Researcher: The target is pyruvate kinase from Clostridium, possibly a single domain: MSEKYIIDRVEGTFAIVENEAGEMQEIPLKNIKGEFKEGDILVKVNEYFEIDVISTLKRKSQIKSDMEDMWRE

The starting nanobody is: QVQLVESGGGLVQPGGSLRLSCAASGFTISDYNMTWVRQAPGKGPEWIATIASTGKTAYADSTKGRFTISRDNAKNTLYLQMTSLKPEDTALYYCARVEYDRGLGIILAYRGPGTQVTVSS

Folding the sequences together gives this model.
Amino acid sequence: MSEKYIIDRVEGTFAIVENEAGEMQEIPLKNIKGEFKEGDILVKVNEYFEIDVISTLKRKSQIKSDMEDMWRE
Amino acid sequence: QVQLVESGGGLVQPGGSLRLSCAASGFTISDYNMTWVRQAPGKGPEWIATIASTGKTAYADSTKGRFTISRDNAKNTLYLQMTSLKPEDTALYYCARVEYDRGLGIILAYRGPGTQVTVSS
């Protein structure tokens, strides 16, 4: 149901994202709620996109250097 | 004074079970995404499971089907039920609160001292 998008980069007023089929598409930044970074995973919720925290965490956990960098005291 | 304290670890034989607890103070556990992470000797940290504030869960492939994350909101406590334990599950287990840092993205914060799980025969 919820398709996921990986943020590749930001160009102007758009985020360039990769969908599950590997296709690149544009999402206007105004349609994304909250803060985000390249590598985060978005899901569409009604008219807007937001970070899928669990999917993003799972993806980052598969890269050991990213996992080590996530700890904060 | 946010604090997390893990407990419930111990020595167990392969195939055994343990339930880990993570007592939270200074915040309401159901308002946040909460995570279990483990670290074995000589290895980097490994994500195990996350329970979102909504109750949705996700698991690492290495523990899928064997471990269950849950919480008791009345006790403000996070749990990790572990079954079918293997020697490779031997590690120090931590819980953490998931946060989003403006510059760093997703981070894991407020980990406690951890609780040791040793699976050996």

How does it sit?

Modeller: All structures and outcomes here are computed, not measured, and real binding may differ. Numbering runs sequentially along each chain, not by an antibody scheme. Binder framework residues V37, P45, Y94 and R111 surround target W71, while binder W47 and CDR2 lie against the target helix carrying I54 and L57. CDR3 reaches from target E35 across that helix to R72.

Researcher: What about Y100E with G103H, in CDR3?

Modeller: Binder Y100 rests against target E35, F36 and D40, hydrogen bonding to D40 and the K37 backbone. Binder G103 bonds to K37 through its own backbone. The pair is computed to be strongly unfavorable, with no reliable placement. Glutamate may be repelled by that acidic patch, though either substitution could be responsible.

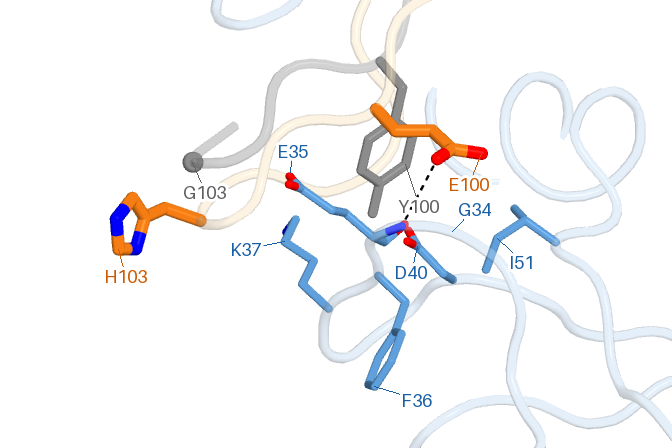
Y100E and G103H, old side chains gray and new ones orange, with target E35, F36, K37 and D40 in blue. In every panel, a dashed line is a polar contact in that particular model; some don't hold up in repeat predictions, and the text doesn't count them.

Researcher: And L104R, where the CDR3 leucine leans on target R72?

Modeller: It is predicted to boost binding and becomes the running best. Arginine hydrogen bonds to the backbone of target D69 and W71, which a leucine side chain cannot do. Binder E99, A109 and Y110 also engage target R72, suggesting a better anchored target tail.

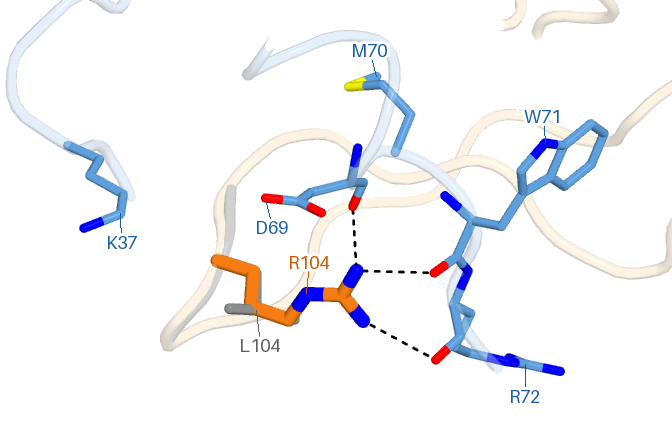
L104R with target D69, W71 and R72.

Researcher: What if G103E and L108D are added?

Modeller: Binder G103 bonds to target K37. L108, also in CDR3, nestles against target M70 and W71 and pairs its backbone with those of M70 and R72. This variant is predicted to diminish binding sharply. No dependable pose emerges, plausibly because burying aspartate among hydrophobic side chains is costly.

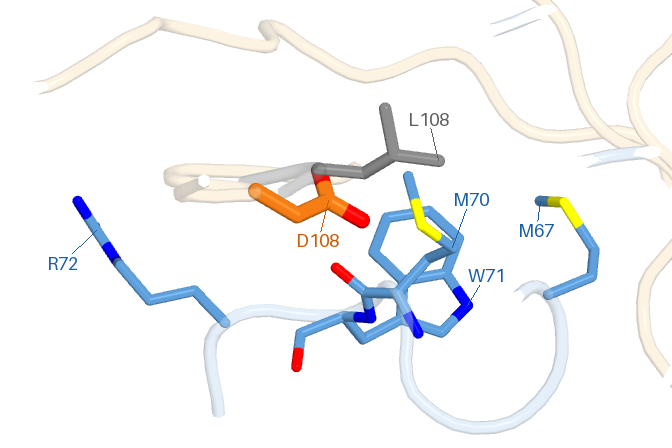
L108D laid onto the earlier design's pose, with target M67, M70 and W71.

Researcher: How about V98I with L108I?

Modeller: Binder V98 only grazes target V53 and L57, while L108 sits against M70 and W71. The result is computed to be highly unfavorable, without a convincing pose. Isoleucine's branch near the backbone might disturb pairing at 108, or added bulk at 98 might crowd the helix.

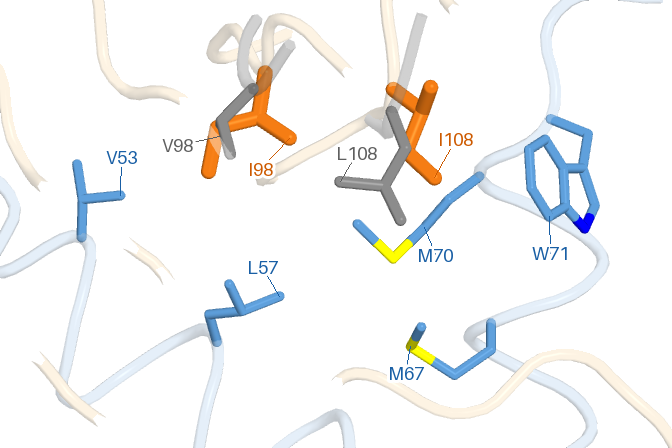
V98I and L108I with target V53, L57, M70 and W71.

Researcher: And Y100F with I106L?

Modeller: Binder Y100 holds target K37 and D40, and I106 in CDR3 lies along target V53, T56, L57 and K60. The pair is predicted to diminish binding. Phenylalanine trades the tyrosine's contacts for target I51, and leucine loses K60. The missing hydroxyl probably helped position the ring.

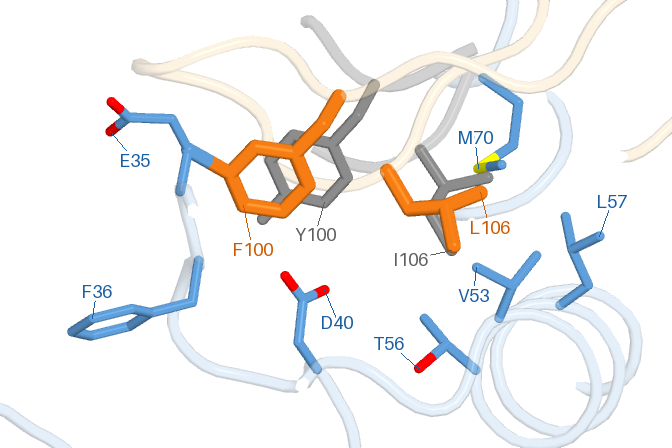
Y100F and I106L with target E35, D40, V53 and L57.

Researcher: What do K56M, Y100N and I107F do together?

Modeller: Binder K56, in CDR2, touches target I54 near the like-charged K4. Y100 holds the target's D40 patch, and I107 meets target R72. The combination is computed to be very unfavorable and cannot be placed reliably. Losing the tyrosine ring is a plausible cause, but it is not isolated.

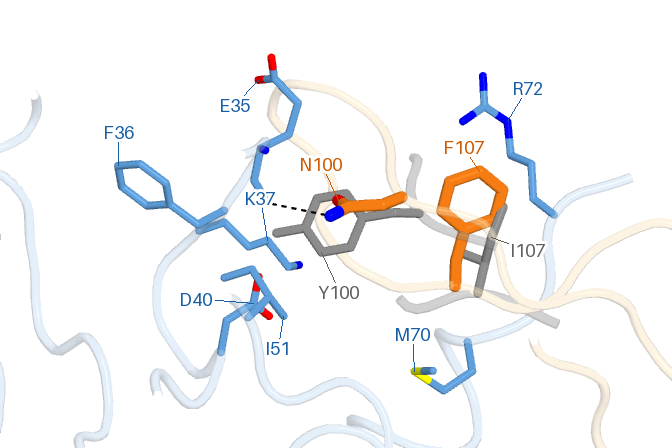
Y100N and I107F with target F36, D40, M70 and R72.

Researcher: What about Y100K with G105D?

Modeller: Binder Y100 bonds to target D40 and K37, and G105 in CDR3 just brushes K37. This variant is predicted to diminish binding greatly. With no trustworthy pose, contacts cannot show which substitution matters.

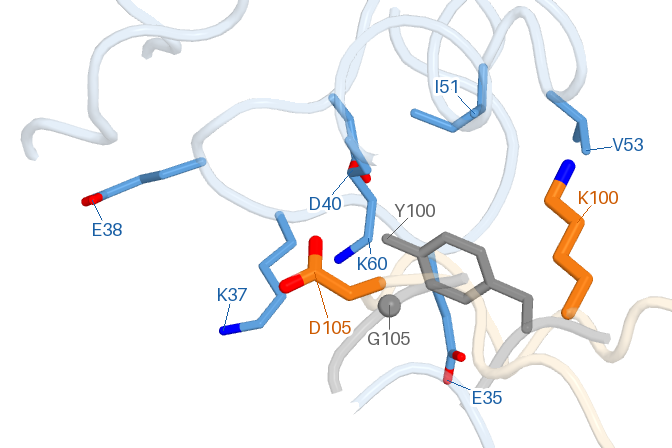
Y100K and G105D laid onto the earlier design's pose, with target E35, K37, E38 and D40.

Researcher: And G105D alone, beside target K37?

Modeller: It too is computed to be strongly unfavorable, with no settled pose, so it could explain the previous result by itself. The loop may need glycine's flexibility, or aspartate may be repelled by target E38 and D40.

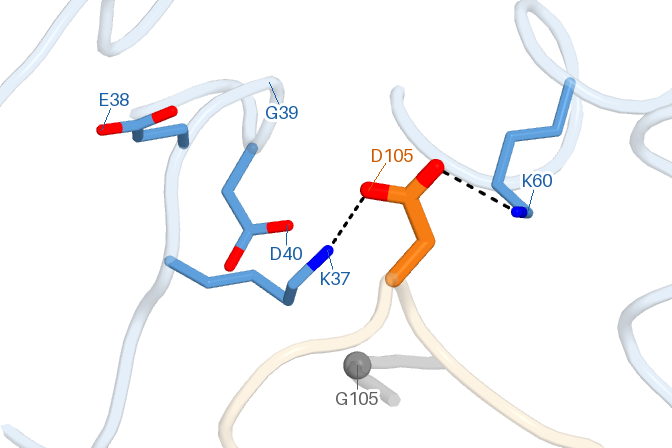
G105D with target K37, E38 and D40.

Researcher: How do R102K and L108F fare?

Modeller: In CDR3, R102 forms a salt bridge with target E35, and L108 contacts target M70 and W71. Together the substitutions are computed to be favorable and join L104R in the running best. Lysine touches E35 without the bridge. Phenylalanine keeps the backbone pairing and also reaches target L57, while binder Y59 and D61 gain polar links to target K58. Better seating on the helix may explain it, but neither substitution can take sole credit.

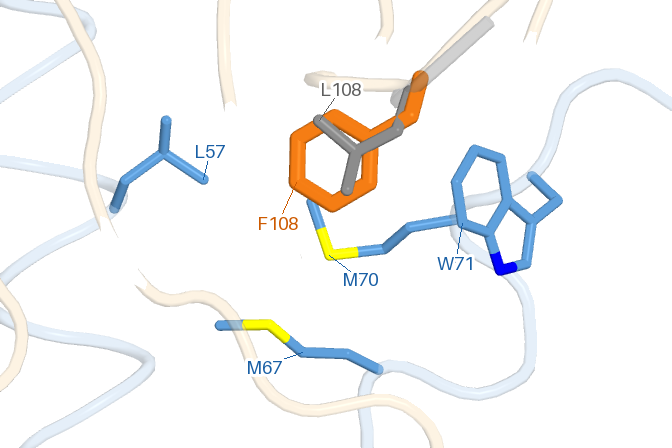
L108F with target L57, M67, M70 and W71.

Researcher: What about S53K, D101R and G103N?

Modeller: S53 in CDR2 and D101 in CDR3 have no lasting target contact, and binder G103 now only skims target K37. The trio is predicted to boost binding and is carried forward. The new residues engage no more than the old. Elsewhere, binder V37, P45 and V98 gain contacts while T50, K56 and A58 lose some. Added positive charge might suit this acidic target, but the contacts offer no clear explanation.

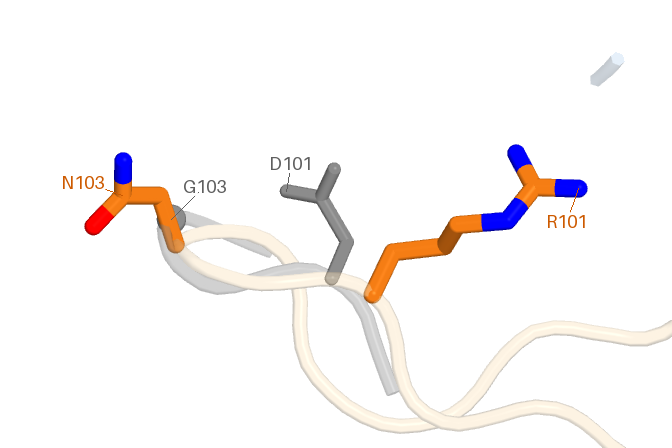
D101R and G103N, with no target residue near enough to draw.

Researcher: And R104E with I106L?

Modeller: Binder R104 now bonds to target K37 and the backbone of D69 and R72, while I106 covers target V53, T56, L57 and M70. The variant is computed to be unfavorable. Glutamate forms a salt bridge with R72 but gives up those hydrogen bonds, and leucine loses M70. The bridge apparently does not compensate.

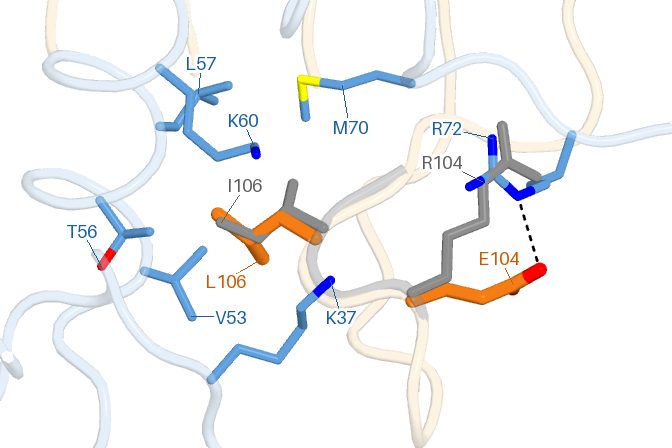
R104E and I106L with target K37, L57, M70 and R72.

Researcher: What happens with T50W and I106W?

Modeller: Binder T50, in CDR2, touches target I54, and I106 sits between target V53 and M70. These are predicted to diminish binding severely. Both tryptophans contact target V53 and L57, but position 106 loses T56, and binder W47, Y59 and Y100 lose interactions. The bulky rings probably push their neighbors out of place.

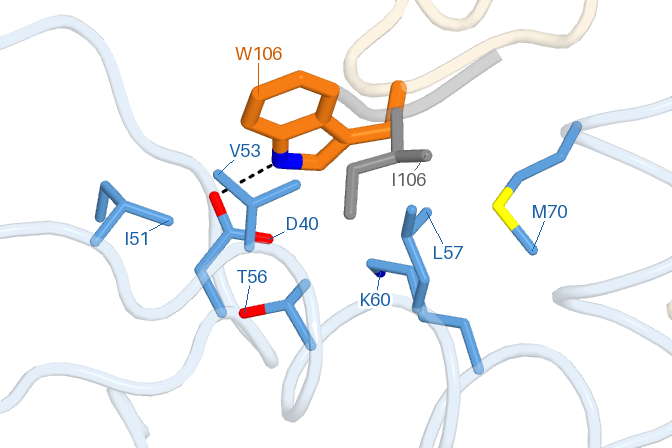
I106W with target V53, T56, L57 and M70.

Researcher: How about Y59F with F108M?

Modeller: Binder Y59, in CDR2, bonds through its backbone to target K58, and F108 lies among target L57, M67, M70 and W71. Predicted binding is about the same, so the running best stands. These contacts persist, presumably because the backbone bond needs no hydroxyl and methionine fits the same hydrophobic surface.

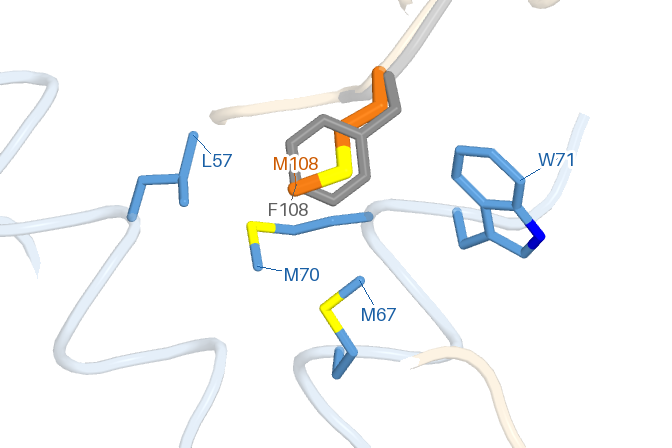
F108M with target L57, M67, M70 and W71.

Researcher: And Y100N with K102Y?

Modeller: Both binder residues touch target E35, and Y100 also holds F36, K37 and D40. The pair is computed to be strongly unfavorable, leaving no credible pose. Asparagine is probably too short to replace tyrosine, although K102Y may contribute.

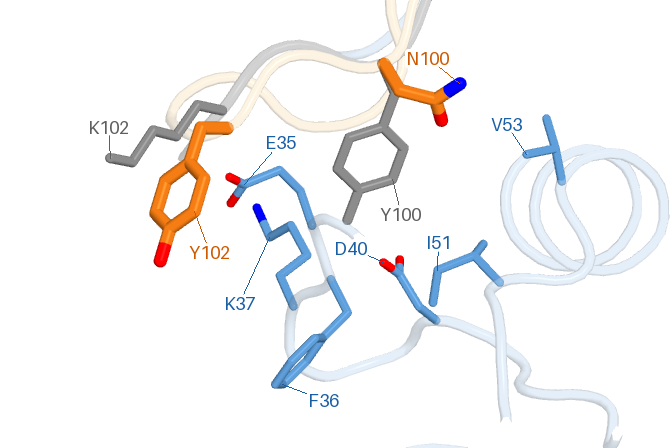
Y100N and K102Y laid onto the earlier design's pose, with target E35, F36, K37 and D40.

Researcher: What about F108L, removing the ring from among target L57, M67, M70 and W71?

Modeller: It is computed to be roughly neutral, and phenylalanine stays. Leucine loses M67 but keeps the others, including the backbone bond to M70. The ring therefore seems dispensable in this background.

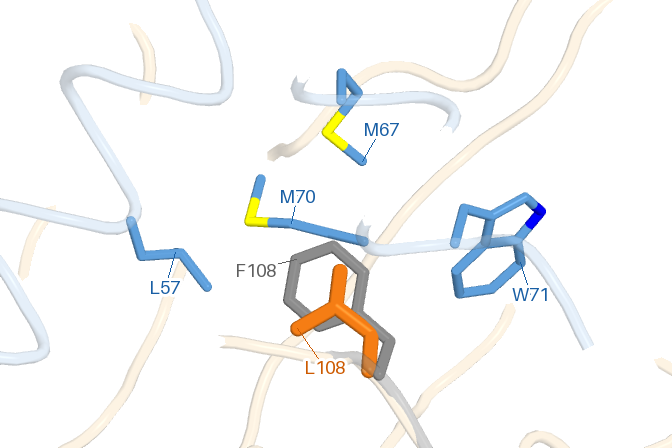
F108L with target L57, M67, M70 and W71.

Researcher: And I107L, where the isoleucine now hardly meets target M70?

Modeller: Predicted binding is essentially unchanged, and the substitution is not kept. Leucine's contact is just as faint, so the exact shape probably matters little.

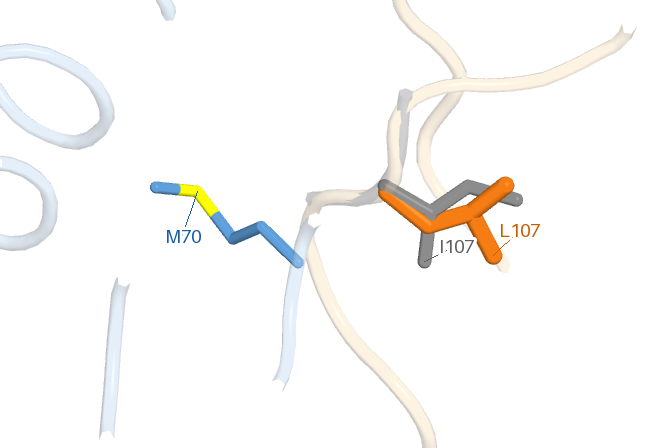
I107L with target M70.

Researcher: Which design is best overall?

Modeller: The one carrying S53K, D101R, R102K, G103N, L104R and L108F, computed to be far more favorable than the start, with a confidently modelled interface: QVQLVESGGGLVQPGGSLRLSCAASGFTISDYNMTWVRQAPGKGPEWIATIAKTGKTAYADSTKGRFTISRDNAKNTLYLQMTSLKPEDTALYYCARVEYRKNRGIIFAYRGPGTQVTVSS

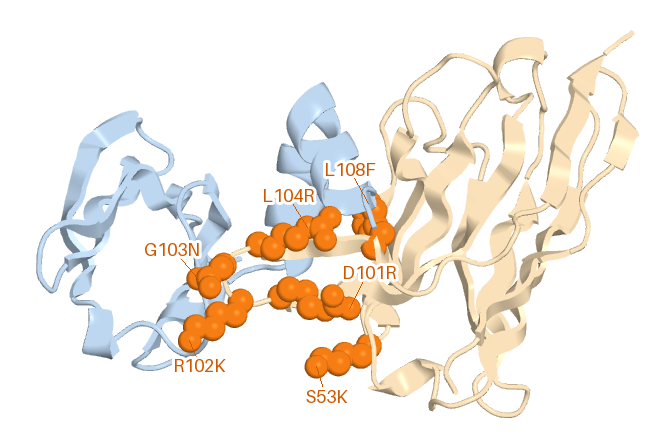
The whole final complex, target pale blue and binder pale orange, with side chains that differ from the start as orange spheres.

Researcher: What does this target want from a binder?

Modeller: The predictions favor a framework that cradles target W71, with binder W47 and I106 against the helix around target L57. Binder position 108 suits phenylalanine, methionine or leucine, its backbone paired with target M70. They also favor tyrosine at binder 100 for target K37 and D40, arginine at 104 for the target tail's backbone, and glycine at 105.

They argue against aspartate at binder 105. They also discourage replacing Y100 or I106, and placing tryptophan at 50, glutamate at 104, or aspartate or isoleucine at 108, though those warnings rest on combined substitutions.